The target is a DUF4298 domain-containing protein from Streptococcus, possibly just one domain of it. Its binding site is largely helical, mixing greasy and aromatic side chains with charged ones, and includes an acidic loop.

Target sequence: MEARKRVEEMEKIFNRQLELNQSLSDSMAQLNQEQSTYLQLLDYYQSQTYMEDLDLSNKGYFNGIPCGVLSEDGVYNLLFDRTNLASQLRELADMLEQ

The starting minibinder has 86 residues and meets the site with its first two helices.

Starting sequence: SVEDELEKRILYVRTRRRMSNKFNEGYDTIQQQADDKAARTGDAPAAEADAAPALELYADLAQIAGEGFQQSTKDLLRFIREEVLQ

This is the structural model for those sequences.
Amino acid sequence: MEARKRVEEMEKIFNRQLELNQSLSDSMAQLNQEQSTYLQLLDYYQSQTYMEDLDLSNKGYFNGIPCGVLSEDGVYNLLFDRTNLASQLRELADMLEQ
Amino acid sequence: SVEDELEKRILYVRTRRRMSNKFNEGYDTIQQQADDKAARTGDAPAAEADAAPALELYADLAQIAGEGFQQSTKDLLRFIREEVLQ
């Protein structure tokens, strides 16, 4: 049963690698497809409309709905995460070429 | 009310100032990461080229936020002069 366990273990590794490759490819495709929507969010963050919505939030206008987009650093953190992701993808590309 | 309008204008000034500070801090962090990579790899031009788009974006965003801070400050001071200190 040593050979049977070895093949079962390798099959699990193989299937996990297939899942990881597909999940990454799908996520990258989605990021590319939604880039214009992301840029719309950045434009909003820099807009006077965002400031007006902050004021309304402080007055309780958005009570009852999720408004993390109006949090103090929510959009900033997302933007910085994008720069870190770009760096991580460059490093990942090097790893995958091994 | 005058008080409500004052609070709103103060919020605008503080928020724009905070955004400008955060973008400048992000710029400095990205530059430091590029400098660290240059030292680690020995290839400063490549490290700087990789960082350049992010550095340009953060510089632009910091400038926009800074201009917004200056304008909102002028607006607040005008409001105080015209509506509070009659």

All structures and binding effects here are computed, and none has been measured. Each design is built from, and compared with, the best so far, called the reference.

## Design 1: Arg18, Gly26, Gln33 and Asp50

What happens with R18L+G26N+Q33L+D50P? The binder's Arg18 forms salt bridges with the target's Glu72 and Asp73, and Asp50 with target Arg90. Gly26 and Gln33 only graze the surface around target Phe80.

Predicted binding is greatly reduced, and no reliable pose emerges. Lost charge pairs or a proline inside helix 2 could be responsible, but the effects cannot be separated.

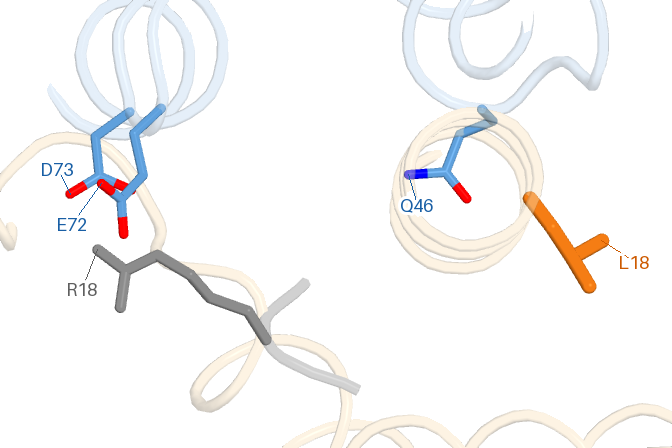
R18L overlaid on the reference pose near Gln46, Glu72 and Asp73, with the old side chain gray, the new one orange and target residues blue. The close-ups each come from a single predicted structure, whose polar contacts are dashed; the description keeps to bonds found in a majority of the models.

## Design 2: Tyr12, Lys22, Leu57 and Leu61

How does Y12L+K22Y+L57I+L61V fare? Tyr12 rests on target Met51, and Lys22 pairs with Asp73 while touching Tyr76. Leu57 brushes Leu79, and Leu61 lies against Gln46.

It comes out far behind in the prediction, with its placement uncertain. Tyrosine cannot replace lysine's charge, and beta-branched isoleucine and valine suit helices less than leucine, so several causes are plausible.

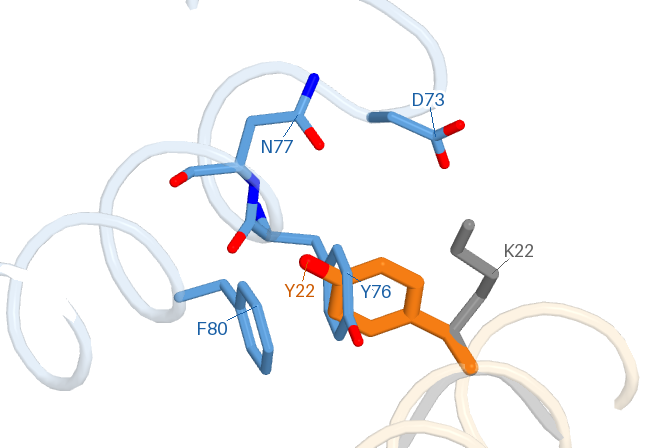
K22Y overlaid on the reference pose near target Asp73, Tyr76 and Phe80.

## Design 3: Arg16

What does R16T do? Arg16 hydrogen-bonds to the backbone of target Gln46 and leans on Met51.

The mutation is predicted to weaken binding. Thr16 loses the hydrogen bond and scarcely reaches Met51, although the binder's Met19 gains contact with Tyr50. Threonine is probably too short here.

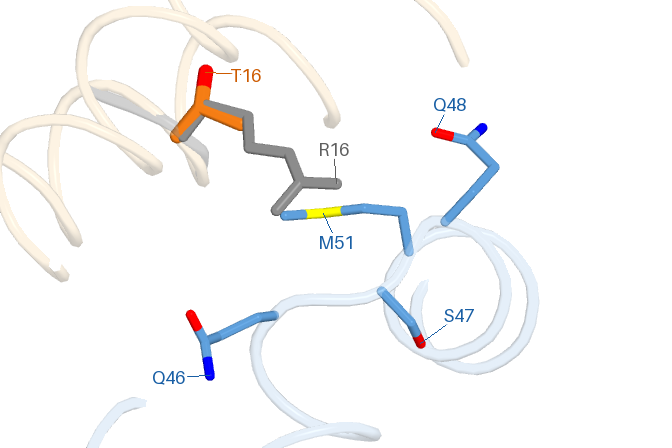
R16T beside target Gln46 and Met51.

## Design 4: Arg16 and Phe23

And R16M+F23Y? Besides Arg16, which spans target Gln46 and Met51, this changes Phe23, nestled among Tyr45, Tyr76 and Leu79.

The pair is predicted to destabilize the complex severely, leaving no trustworthy pose. An added hydroxyl may fit poorly in that hydrophobic cluster, though Met16 could also be responsible.

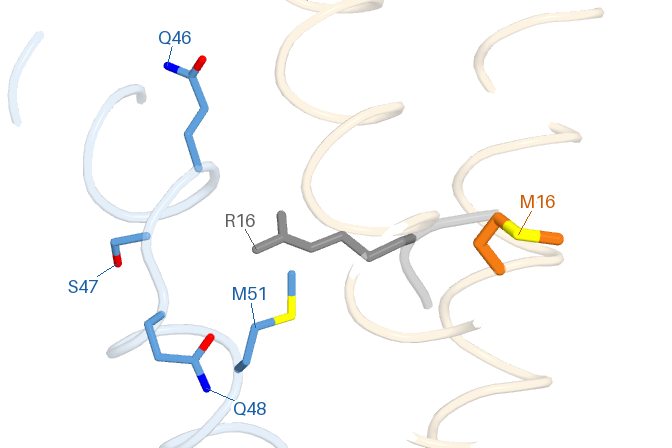
R16M near target Gln46 and Met51.

## Design 5: A ring at 16

What if R16Y puts a ring where arginine touches target Met51 and bonds to Gln46?

Predicted binding is essentially unchanged. Tyr16 keeps the Met51 contact without the hydrogen bond. Set beside threonine, this suggests that covering Met51 matters more than that bond does.

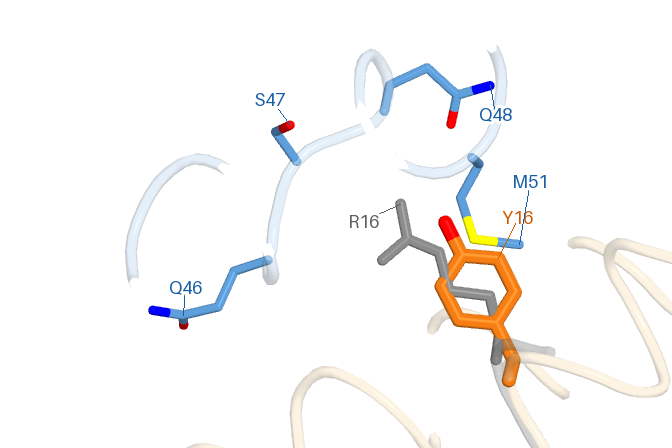
R16Y beside target Gln46 and Met51.

## Design 6: Leu11, Phe23, Thr29 and Leu61

Where does L11M+F23Y+T29I+L61S land? Leu11 sits against target Leu54 and Asp55, Phe23 against Tyr45, Tyr76 and Leu79, Thr29 against Phe80, and Leu61 against Gln46.

It lands far behind in the prediction and cannot be placed with confidence. F23Y has now appeared in two large setbacks, which makes it suspect, but it has not been tried alone.

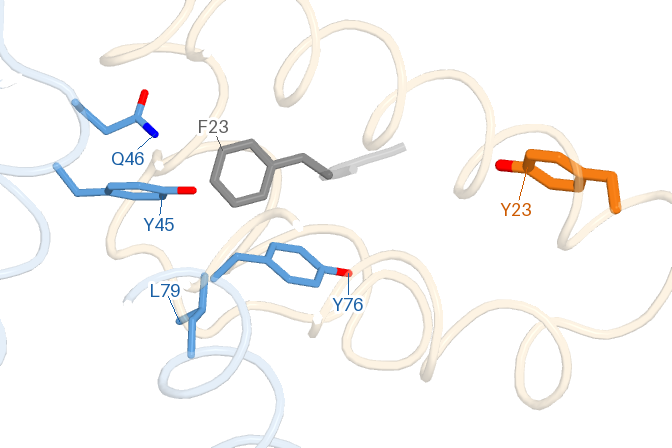
F23Y overlaid on the reference pose among target Tyr45, Tyr76 and Leu79.

## Design 7: Thr15, Arg18, Gly26 and Tyr58

What follows from T15I+R18Y+G26A+Y58M? Thr15 touches target Met51 and Leu54, Arg18 pairs with the acidic loop, and Gly26 skims Tyr76 and Phe80. Tyr58 covers Leu79, Phe80 and Thr83 and hydrogen-bonds to Phe80's backbone.

These mutations are predicted to weaken binding sharply, and the pose becomes uncertain. Losing Tyr58's ring and hydroxyl is one plausible cause, and losing the salt bridges is another.

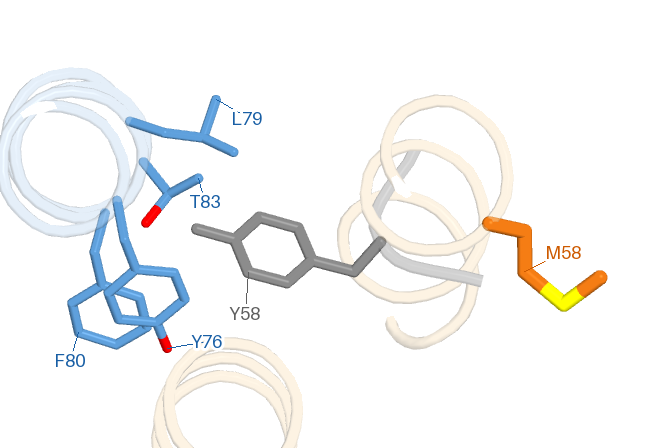
Y58M overlaid on the reference pose near target Leu79, Phe80 and Thr83.

## Design 8: Arg18 and Asn21

How about R18H+N21G? Arg18 holds target Glu72 and Asp73 through salt bridges, while Asn21 has no lasting contact.

Predicted binding is improved, and both mutations enter the reference. His18 hydrogen-bonds to both acids and still rests on Glu72, while Gly21 stays clear of the target. A compact donor seems to suit this loop, although glycine may contribute indirectly.

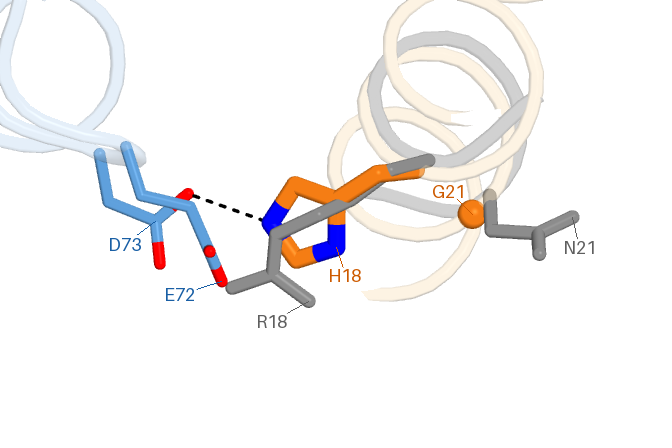
R18H+N21G with target Glu72 and Asp73.

## Design 9: Leu11 and Leu61

What comes of L11Y+L61T? Leu11 meets target Leu54 and Asp55, and Leu61 meets Gln46.

Predicted binding falls steeply, with no dependable pose. Tyrosine may crowd the space beside Leu54, or threonine may pack poorly in helix 2.

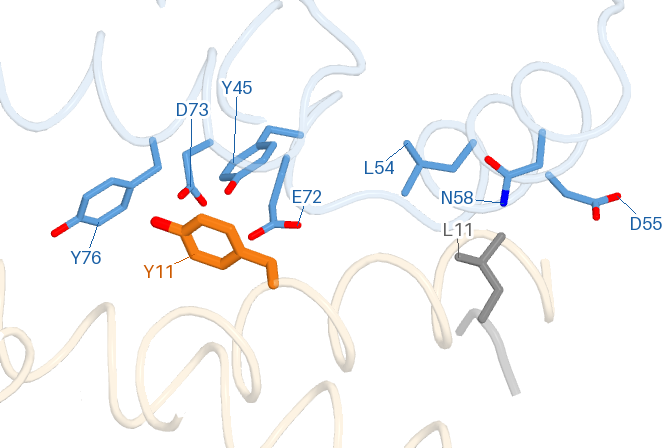
L11Y overlaid on the reference pose near target Leu54, Asp55 and Asn58.

## Design 10: Lys22 and Asp50

Does K22R+D50Q make a difference? Lys22 pairs with target Asp73, lies against Tyr76 and bonds to it through the binder's backbone. Asp50 touches Arg90, also with a backbone hydrogen bond.

Predicted binding stays about level. Arg22 keeps the salt bridge and Tyr76 contacts, while Gln50 touches Arg90 without the bond. New hydrogen bonds join the binder's Gly26 backbone to Tyr76 and its Tyr58 to Thr83. The charge at 50 appears dispensable.

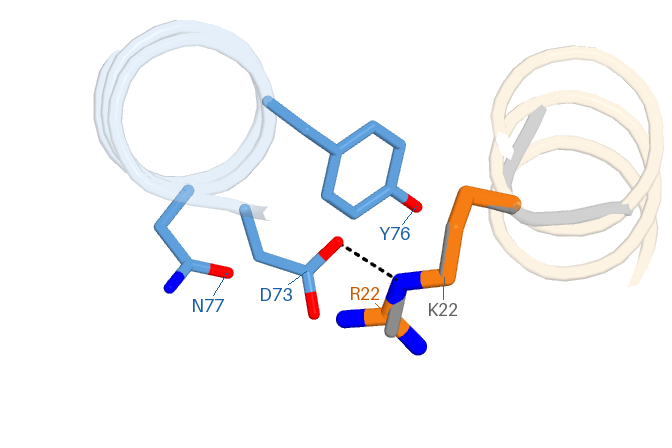
K22R beside target Asp73 and Tyr76.

## Design 11: Lys22 alone

What does K22R do by itself, where lysine engages target Asp73 and Tyr76?

Again, predicted binding hardly moves. Arginine retains the salt bridge and Tyr76 contacts, and Gly26 bonds to Tyr76. Either long, positive side chain seems to serve, and Lys22 stays.

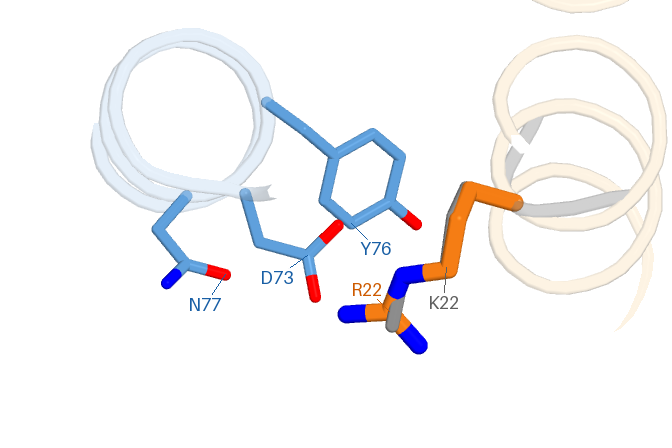
K22R alone, with target Asp73, Tyr76 and Asn77.

## Design 12: Ile64

Does I64L matter, given that Ile64 only brushes target Gln46?

It comes out about even in the prediction. Leu64 is just as peripheral, which probably explains why. The binder's Tyr58 gains a hydrogen bond to Thr83 without evident benefit.

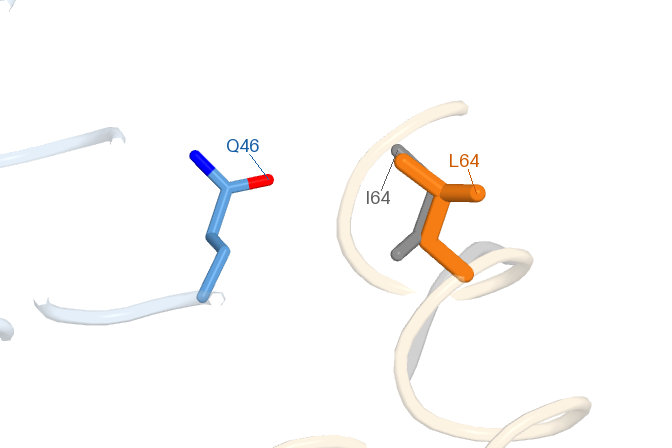
I64L beside target Gln46.

## Design 13: Leu57

What happens when L57K puts a charge where leucine grazes target Leu79?

The mutation is predicted to stabilize the complex and is carried forward. Lys57 lightly touches Leu42 and Leu79. The binder's Gly26 bonds to Tyr76, and Tyr58 switches its hydrogen bond from Phe80's backbone to Thr83. Both new bonds also appeared in designs with unchanged outcomes, so the contacts do not clearly explain the gain.

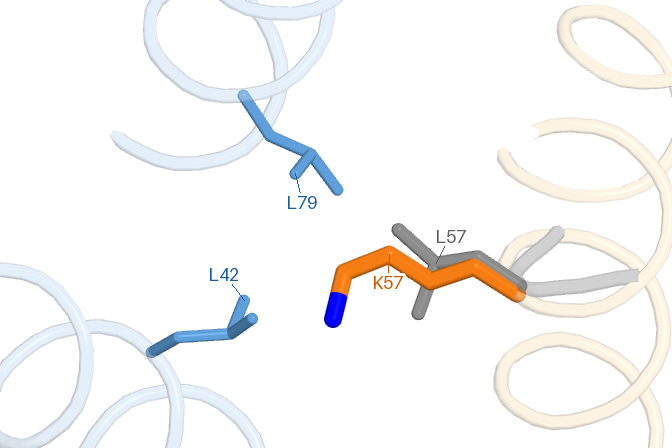
L57K near target Leu42 and Leu79.

## Design 14: Arg16, Ser20, Thr29 and Gly68

How does R16Y+S20R+T29A+G68R compare? Arg16 reaches target Met51 and the Gln46 backbone, and Thr29 touches Phe80. Ser20 and Gly68 make no steady contact.

It comes out ahead in the prediction and becomes the reference. Tyr16 covers Met51, Arg68 takes over the Gln46 backbone bond, Ala29 still touches Phe80, and Arg20 remains unengaged. Elsewhere, the binder's Tyr12 bonds to Gln48 and Met19 meets Tyr50, while Phe23 leaves Tyr45 and Leu79, and Leu61 leaves Gln46. R16Y alone was neutral earlier, so having both ring and bond may help, but no single mutation can be credited.

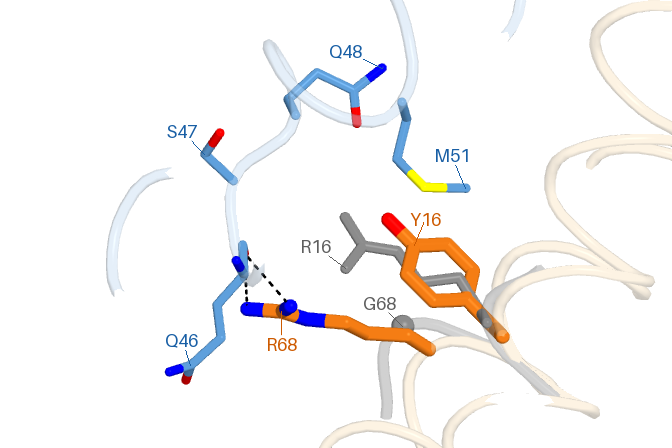
R16Y and G68R around target Gln46, Gln48 and Met51.

## Design 15: Tyr16, Phe23, Ile30 and Arg68

What about Y16F+F23A+I30P+R68K? Tyr16 lies on target Met51, Phe23 on Tyr76, and Ile30 on Phe80 and Thr83. Arg68 bonds to the Gln46 backbone.

This set is predicted to destabilize the complex badly, and no convincing pose remains. Proline may disrupt helix 1, and alanine gives up a ring, making these the likelier causes.

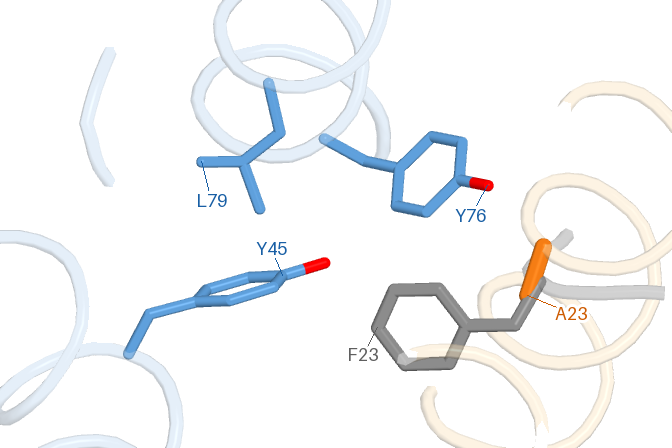
F23A near target Tyr45, Tyr76 and Leu79.

## Design 16: Leu11 alone

What does L11A do to a position that rests on target Leu54 and Asp55?

Predicted binding is greatly reduced. Ala11 no longer holds contact with the target, and the binder's Thr15 loses Leu54 too. With just one mutation involved, the inference is firmer: leucine's hydrophobic bulk anchors this end of the helix.

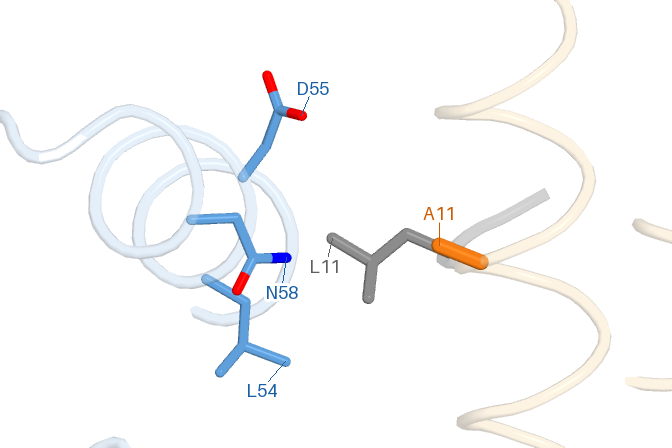
L11A near target Leu54, Asp55 and Asn58.

## Design 17: Leu11 and Tyr16

How does L11R+Y16W turn out? Leu11 contacts target Leu54 and Asp55, and Tyr16 contacts Met51.

The pair is predicted to weaken binding, so the reference stands. Arg11 leaves Leu54 and Asp55 to hydrogen-bond with Asn58, while Trp16 spreads over Tyr45, Tyr50 and Met51. The binder's Phe23 and Leu61 regain their earlier contacts, but Tyr12 loses its Gln48 bond and Thr15 loses Leu54. As with alanine, uncovering Leu54 is the likely cost, though tryptophan's own effect is unknown.

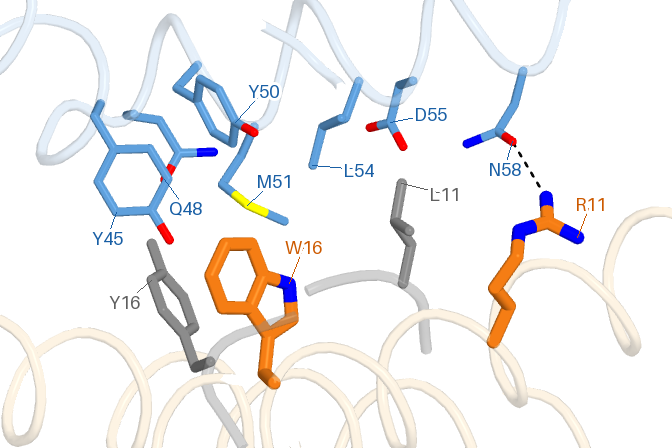
L11R+Y16W near target Tyr45, Tyr50, Met51, Leu54 and Asn58.

## What the target asks of a binder

The best overall is design 14, carrying R16Y+R18H+S20R+N21G+T29A+L57K+G68R. It comes out far ahead of the start in the prediction, with a confidently modelled interface.

Final sequence: SVEDELEKRILYVRTYRHMRGKFNEGYDAIQQQADDKAARTGDAPAAEADAAPALEKYADLAQIAGERFQQSTKDLLRFIREEVLQ

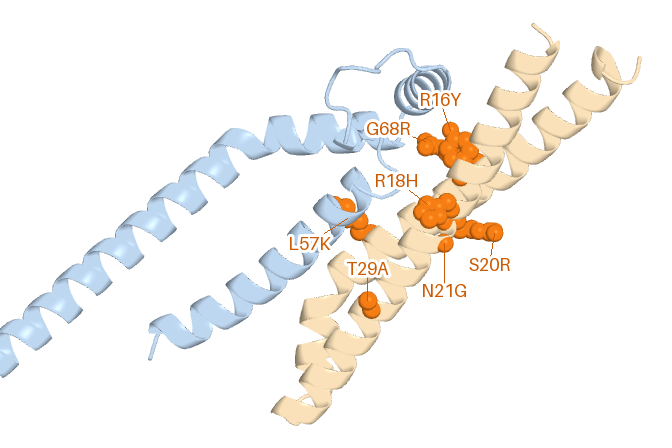
The final complex, with the target pale blue, the binder pale orange and side chains that differ from the start as orange spheres.

The predictions favor hydrophobic cover for the target's Leu54 and Met51: leucine at binder position 11, supported by Tyr12 and Thr15, and a large side chain such as tyrosine or arginine at 16. At the acidic loop, they favor a hydrogen-bond donor at 18, with histidine in the best design, and lysine or arginine at 22. Lysine is preferred to leucine at 57, for unclear reasons.

The modelled interface also rests on the binder's Met19 against Tyr45 and Tyr50, Phe23 against Tyr76, Ile30 and Tyr58 around Phe80 and Thr83, and Arg68 at the Gln46 backbone, though none was tested alone. Positions 50 and 64 appear tolerant of mild changes.

The clearest things to avoid are shrinking Leu11 and putting threonine at 16. Helical prolines and replacements for Phe23, Tyr58 or Leu61 also accompany large predicted losses, but only in combination with other mutations.